# Designing a nanobody against ribosomal protein uL13

The target is bacterial large ribosomal subunit protein uL13.

Target sequence: MKTHQPKIAEIQRNWHLMDASKEPLGRLASSAAYLLIGKQRIDYAPNYDMGDYVVVNNAEKVNVTGKKSSQKVYRSHSGYPGGFKEVTFKRLLEKKPEEIIRKAVFGMLPDNRLKKFRMKRLMIVRDGSNPYADKFNNK

Starting nanobody, numbered sequentially rather than by an antibody scheme: EVQLVESGGGLVQAGGSLRLSCAASGSISSDVNMGWYRQAPGKQRVVVASIFRYGITAYSNSVKGRFTISRDNAKNTVYLQMNSLKPEDTAVYYCWLVDRNDRRYWGQGTQVTVSS

The two are predicted to dock like this:
Amino acid sequence: MKTHQPKIAEIQRNWHLMDASKEPLGRLASSAAYLLIGKQRIDYAPNYDMGDYVVVNNAEKVNVTGKKSSQKVYRSHSGYPGGFKEVTFKRLLEKKPEEIIRKAVFGMLPDNRLKKFRMKRLMIVRDGSNPYADKFNNK
Amino acid sequence: EVQLVESGGGLVQAGGSLRLSCAASGSISSDVNMGWYRQAPGKQRVVVASIFRYGITAYSNSVKGRFTISRDNAKNTVYLQMNSLKPEDTAVYYCWLVDRNDRRYWGQGTQVTVSS
């Protein structure tokens, strides 16, 4: 087998559909990060951007560890006077479920120059639809 | 050390079904990710399906809705149920395994041939 470092345009990237309602947030995010990095690829190389596209649907149904999801609190600071906020998981889920998942995946990815490219291949859909379905036909 | 043995391949008519199995032997923990890729003659290997150590699955777009990946942790075995098979599914199917230390293993492959 020849060692070959393909050009970016030569990389065939697959599209994967994941359902956010099936598993707790942490497990969902680590699995999505795995695919975005490309660790499933036999030719994986850590310094080369060979990751796949990931569509996560049903983001509004994402769940955190089960029993105590309603008690989880997310904190943010906007940088404006009076901008500190505490937001329960339930409240954030109602407003921005995509952000819950995006932040979790962001924290699972290594902090390197590839992180922004990997995050661009993460598509998060609030409901159960797949607006990227035509991309899945591009085998 | 770690060996992956695929089975269940064969010849089947279009529209038919096959179930592939992959048993992992040797010193291996249950804390692994497993899956399948395939390679048709003259083509690059492509990922078919993945199953993570706690059961989350992901599929390539070409097999979604037709193939189902599952695992039996007690037997260190991963399965691929292939329904509604098409001639374009003809390939050598390889089981892969990645442990928690990012060591990568794959088997010898099992041939799947789908005739029209």
């Amino acid at each position: 087998m020849k060692t070959h470092q393909p050009k970016i345009a030569e990389i065939q990237r697959n599209w994967h559909l994941m359902d956010a309602s099936k598993e707790p947030l942490g497990r969902l995010a680590s699995s999505a990060a795995y695919l975005l990095i490309g660790k499933q690829r036999i030719d994986y190389a850590p310094n080369y951007d060979m990751g796949d596209y990931v569509v996560v649907n049903n983001a509004e149904k994402v769940n955190v560890t089960g029993k105590k999801s309603s008690q989880k609190v997310y904190r943010s600071h906007s940088g404006y006077p009076g901008g500190f906020k505490e937001v329960t998981f339930k409240r954030l889920l109602e407003k921005k479920p995509e952000e819950i998942i995006r932040k979790a995946v962001f924290g699972m990815l290594p902090d390197n120059r590839l992180k922004k490219f990997r995050m661009k291949r993460l598509m998060i859909v609030r409901d159960g639809s797949n607006p990227y379905a035509d991309k899945f036909n591009n085998k | 050390e770690v060996q992956l043995v695929e089975s269940g391949g064969g010849l089947v008519q279009a529209g038919g079904s096959l179930r592939l199995s992959c048993a992992a032997s040797g010193s291996i923990s249950s804390d692994v990710n497993m899956g399948w890729y395939r390679q048709a003659p003259g083509k690059q290997r492509v990922v078919v399906a993945s199953i993570f150590r706690y059961g989350i699955t992901a599929y390539s777009n070409s097999v979604k809705g037709r193939f189902t990946i599952s695992r039996d942790n007690a037997k260190n075995t991963v399965y691929l149920q292939m329904n509604s098979l098409k001639p374009e599914d003809t390939a050598v199917y390889y089981c892969w395994l990645v442990d928690r230390n990012d060591r990568r293993y794959w088997g010898q492959g099992t041939q799947v041939t789908v005739s029209s």

Every structure and outcome here reflects a computed view of the interface, not a laboratory measurement.

## The CDR1 and CDR3 contacts

Problem: In the binder, N33 rests against target Y34, while R104 hydrogen-bonds to the backbone of target K39 and lies against K39 and Y44. How does N33Q+R104K compare with the starting design, our initial template?

Solution: The mutant scores far below the template and cannot be placed reliably on the target. Lysine keeps the charge but lacks arginine's flat, hydrogen-bonding guanidinium group, and glutamine lengthens position 33. Either could be responsible.

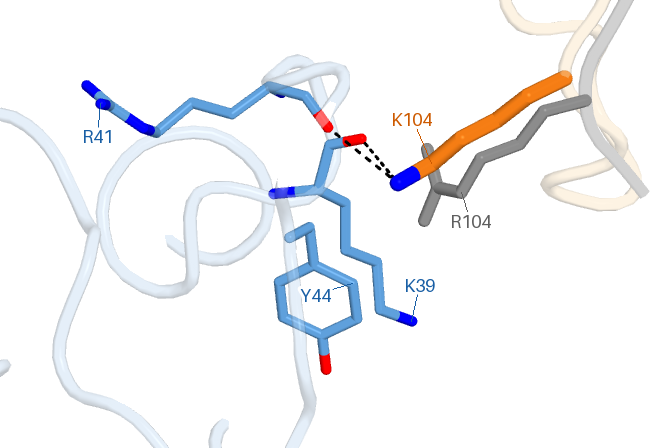
R104K is shown with target K39, R41 and Y44, with the old side chain gray, the new one orange and target residues blue. These views use one predicted model apiece and draw its polar contacts as dashes; only those that persist from model to model count as bonds in the text.

## CDR2 and the surface around target R27

Problem: Binder G55 only grazes target E23. What happens when G55F adds an aromatic ring?

Solution: The mutation is computed to be unfavorable. No dependable pose emerges, so contacts cannot explain why.

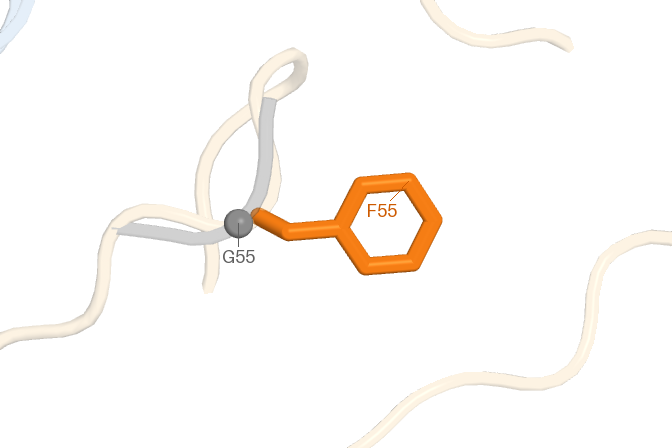
G55F is shown with no target residue near enough to draw.

Problem: Binder Y54 leans on target R27 and hydrogen-bonds to its backbone and to target S30. Binder I56 touches target E23 and R27. How does Y54D+I56T fare?

Solution: It is predicted to bind worse, and its placement is uncertain. Aspartate could in principle pair with arginine, but the packing surface lost at both positions may matter more.

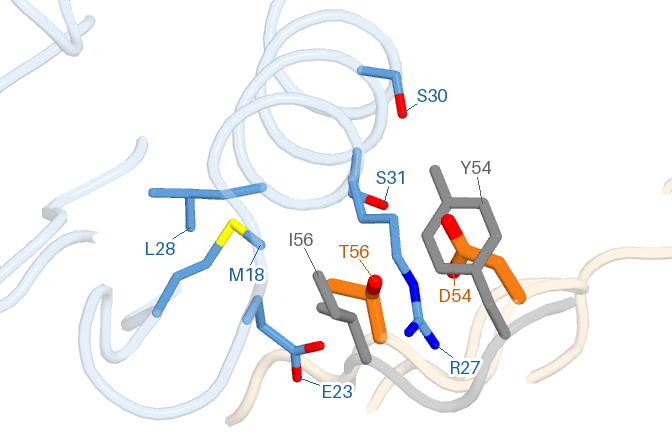
Y54D+I56T is shown near target E23, R27, S30 and S31.

Problem: Binder F52 sits against target helix residues S31, Y34 and L35. What does the extra hydroxyl of F52Y do?

Solution: This mutant scores below the template, without a reliable pose. A hydroxyl may be costly to bury against this largely nonpolar patch.

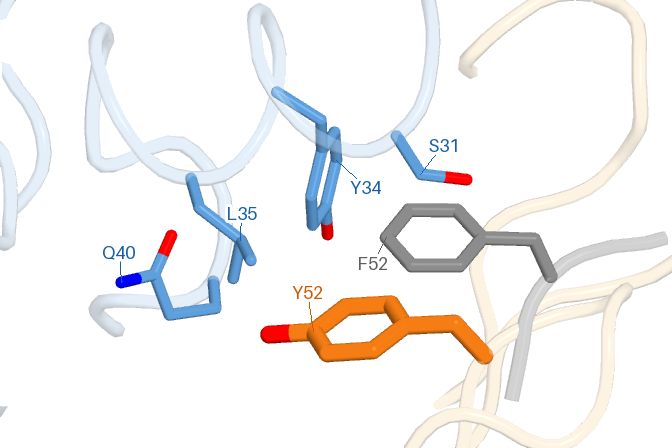
F52Y is shown with target S31, Y34, L35 and Q40.

Problem: Binder I56 contacts target E23 and R27, and W96 in CDR3 covers target Q40. What follows from I56Y+W96I?

Solution: The pair is computed to be strongly unfavorable and leaves the binding mode unresolved. Tyrosine may crowd position 56, or isoleucine may fail to replace tryptophan's broad face.

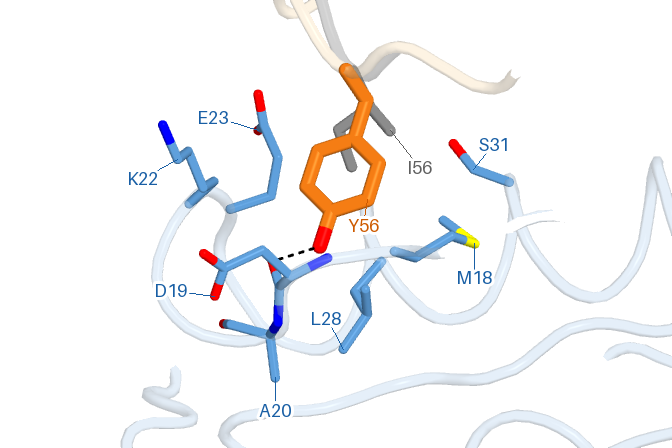
I56Y is shown among target residues including M18, E23, L28 and S31.

Problem: F52L+I56S shrinks the binder side chain on target S31, Y34 and L35, and the one on target E23 and R27. Where does it rank?

Solution: It scores below the template, with no trustworthy placement. Reduced packing is a plausible cause, though the two mutations cannot be separated.

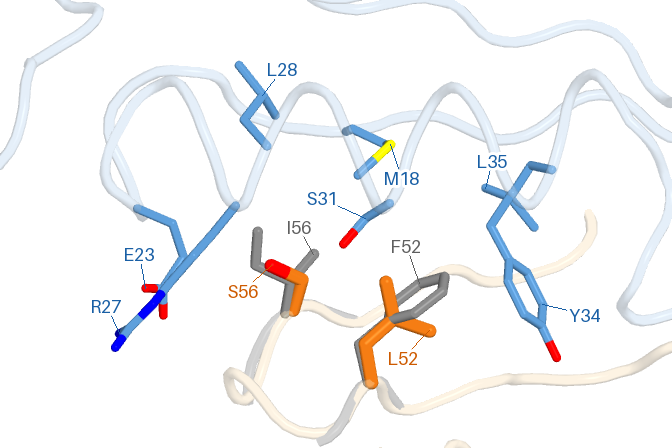
F52L+I56S is laid onto the template's pose, near target E23, R27, S31, Y34 and L35.

Problem: Binder Y59 brushes target W15, H16 and L17, while F52 meets the target helix. What if F52Y+Y59F adds one hydroxyl and removes another?

Solution: The mutant is predicted to bind worse, and its pose is uncertain. F52Y was unfavorable alone, and Y59F does not rescue it.

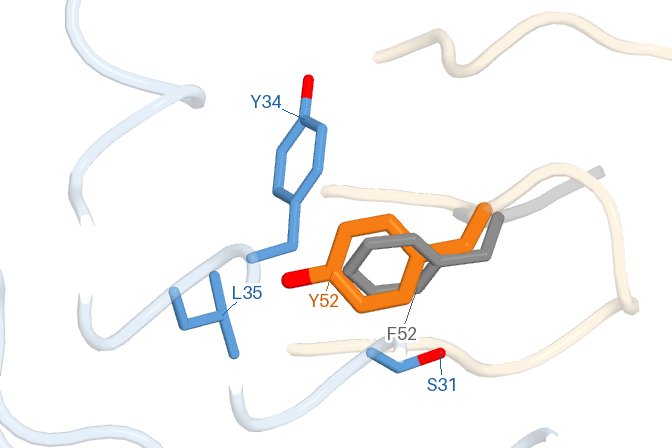
F52Y is laid onto the template's pose beside target S31, Y34 and L35.

Problem: Binder Y54 engages target R27 and S30, and binder G55 just reaches target E23. What does Y54R+G55Y do?

Solution: It scores about level with the template, which is retained. In a shifted pose, R54 has no steady partner, while Y55 touches target K22 and hydrogen-bonds to E23. Binder D31 gains a salt bridge to target R27, and binder Y37 and R45 reach target M1. However, F52 loses target L35, and I56 loses both its partners. The gains and losses may cancel.

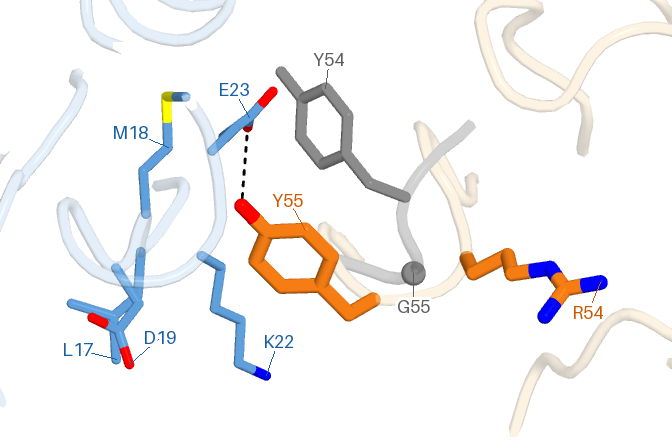
Y54R+G55Y is shown near target K22 and E23, with the old binder laid onto the new pose.

Problem: Binder R53 makes no lasting contact with the target. Does R53K matter?

Solution: It scores above the template and is carried forward. K53 has no steady partner either, so direct contacts do not explain the gain.

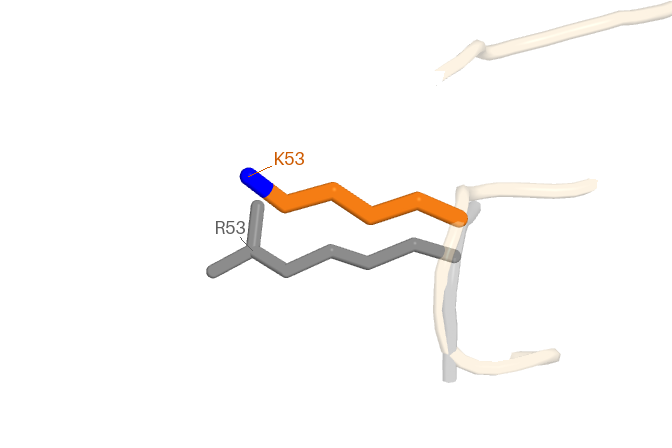
R53K is shown with no target residue close enough to draw.

Problem: In this template, binder I56 touches target E23, R27 and L28, while R103 in CDR3 has no stable contact. How does I56N+R103N compare?

Solution: Predicted to bind better, it becomes the template. N56 lies against target E23 and hydrogen-bonds to E23 and S31, while N103 remains unengaged. A small polar side chain may suit these polar partners, although R103N could also contribute.

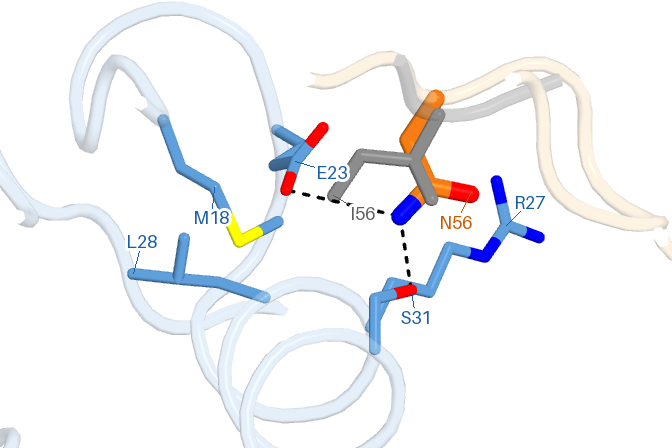
I56N is shown with target M18, E23, R27, L28 and S31.

Problem: Binder Y54 now simply rests on target R27. What is the effect of removing its hydroxyl with Y54F?

Solution: Predicted binding is essentially unchanged, and the template keeps tyrosine. F54 makes the same contact, suggesting that the ring suffices in this pose.

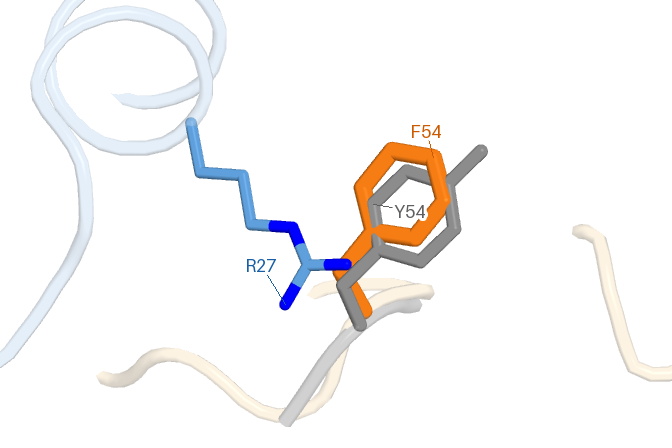
Y54F is shown beside target R27.

## CDR2 between the target's strand and helix

Problem: Binder Y59 shares a backbone-to-backbone hydrogen bond with target L17. What happens with the larger ring of Y59W?

Solution: The mutation is computed to be favorable and joins the template. W59 keeps the same bond, which needs no particular side chain, so the contacts leave the improvement unexplained.

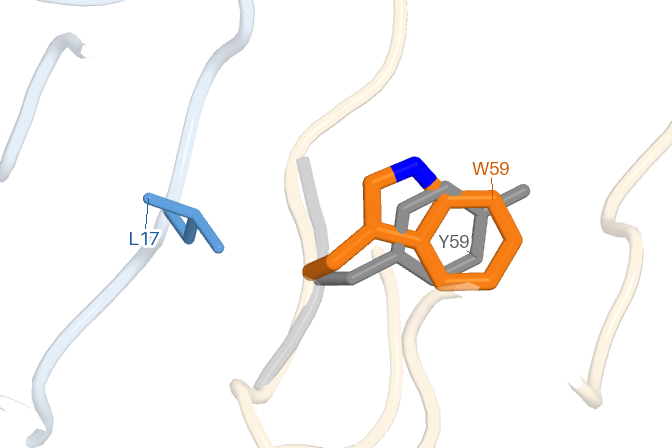
Y59W is shown beside target L17.

Problem: Binder F52 covers target S31, Y34 and L35. Binder N56 now touches target E23 and hydrogen-bonds to S31 and the R27 backbone. How does F52L+N56S fare?

Solution: It is predicted to bind far worse. L52 keeps target S31 and Y34 but loses L35. S56 hydrogen-bonds to target E23 and S31, and binder Y37 gains contact with target I42. Poorer coverage of the helix would fit both F52L mutants, but each also puts serine at 56.

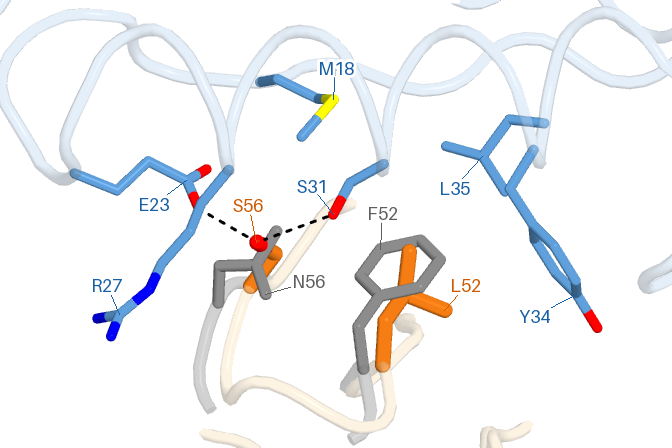
F52L+N56S is shown near target E23, R27, S31, Y34 and L35.

Problem: Binder T57 lightly touches target M18 and E23, and binder A58 skims target H16, L17, M18 and L35. What comes of enlarging both with T57R+A58I?

Solution: The mutant scores far below the template and has no convincing pose. There may be too little room beside the target strand for one or both side chains.

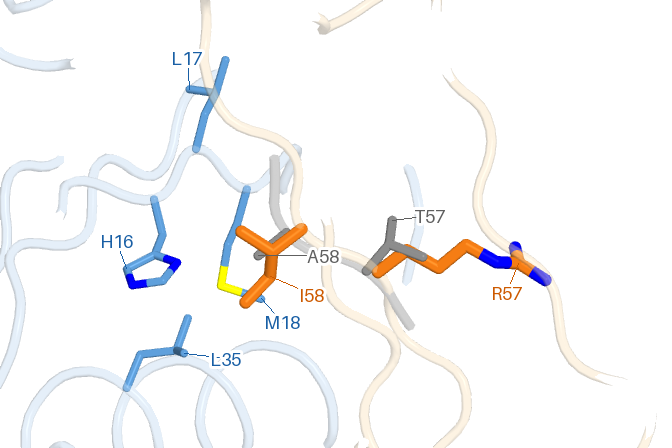
T57R+A58I is laid onto the template's pose with target H16, L17, M18 and L35.

Problem: V32 in CDR1 has no steady target partner, while binder N56 engages target E23, R27 and S31. What does V32N+N56T do?

Solution: The pair is computed to be favorable, and both mutations enter the template. T56 hydrogen-bonds to target E23 and nestles against E23 and S31, while N32 makes no stable contact. Threonine's hydroxyl and methyl may combine bonding with packing. Its effect is not isolated, however, and it did not prevent the earlier decline alongside Y54D.

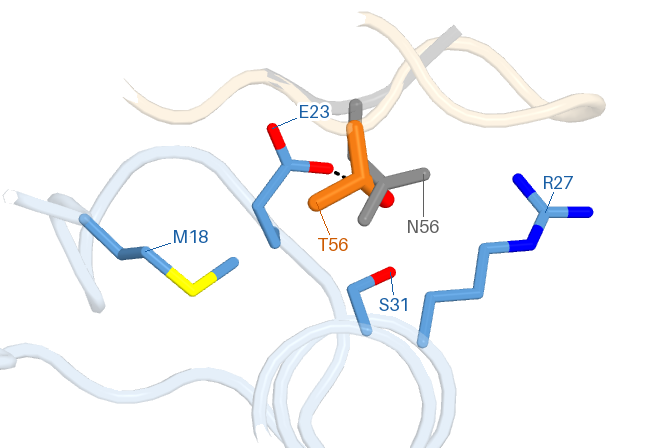
N56T is shown with target M18, E23, R27 and S31.

## Around target Y34 and K39

Problem: Binder N33 touches target Y34, and binder D102 forms a salt bridge with target K39. How does N33I+D102Q compare?

Solution: This mutant is predicted to bind far worse. The pose shifts, and although I33 still touches Y34 and Q102 touches K39, the salt bridge is gone. Losing that charge pair is a likely cause, but N33I may share the blame.

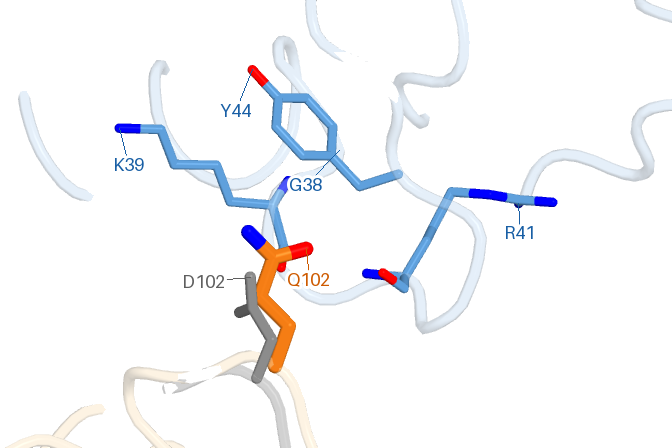
D102Q is shown with target G38, K39, R41 and Y44, with the old binder laid onto the new pose.

## The interface as a whole

The best design carries V32N+R53K+I56T+Y59W+R103N. It scores far above the starting nanobody, and its interface is predicted with confidence.

Final sequence: EVQLVESGGGLVQAGGSLRLSCAASGSISSDNNMGWYRQAPGKQRVVVASIFKYGTTAWSNSVKGRFTISRDNAKNTVYLQMNSLKPEDTAVYYCWLVDRNDNRYWGQGTQVTVSS

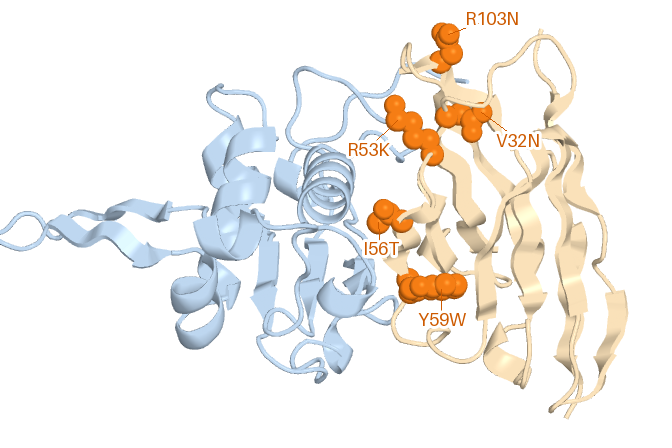
The final complex shows the target in pale blue, the binder in pale orange and the side chains that differ from the start as orange spheres.

The predictions favor a binder with phenylalanine at 52 against target S31, Y34 and L35, and an aromatic ring at 54 on target R27. At 56 they lean toward threonine or asparagine beside target E23 and S31, though neither was tested alone. They also favor K53 and W59, for reasons the contacts do not reveal. Along the target strand, the W59 backbone bonds to target L17 and the small binder residue A58 meets target M18.

Elsewhere, the favored design keeps N33 on target Y34, acidic D102 paired with target K39, and R104 bonded to the backbone of target K39 and R41. Its W96 and W106 cover target Q40 and I42. Framework residues Q44, V47, N61 and K64 add contacts whose importance is untested.

The predictions argue against F52Y and against G55F alone. With less certainty about the individual mutation at fault, they also disfavor combinations that shrink F52 or W96, put aspartate at 54, enlarge positions 57 and 58, or replace N33 along with D102 or R104.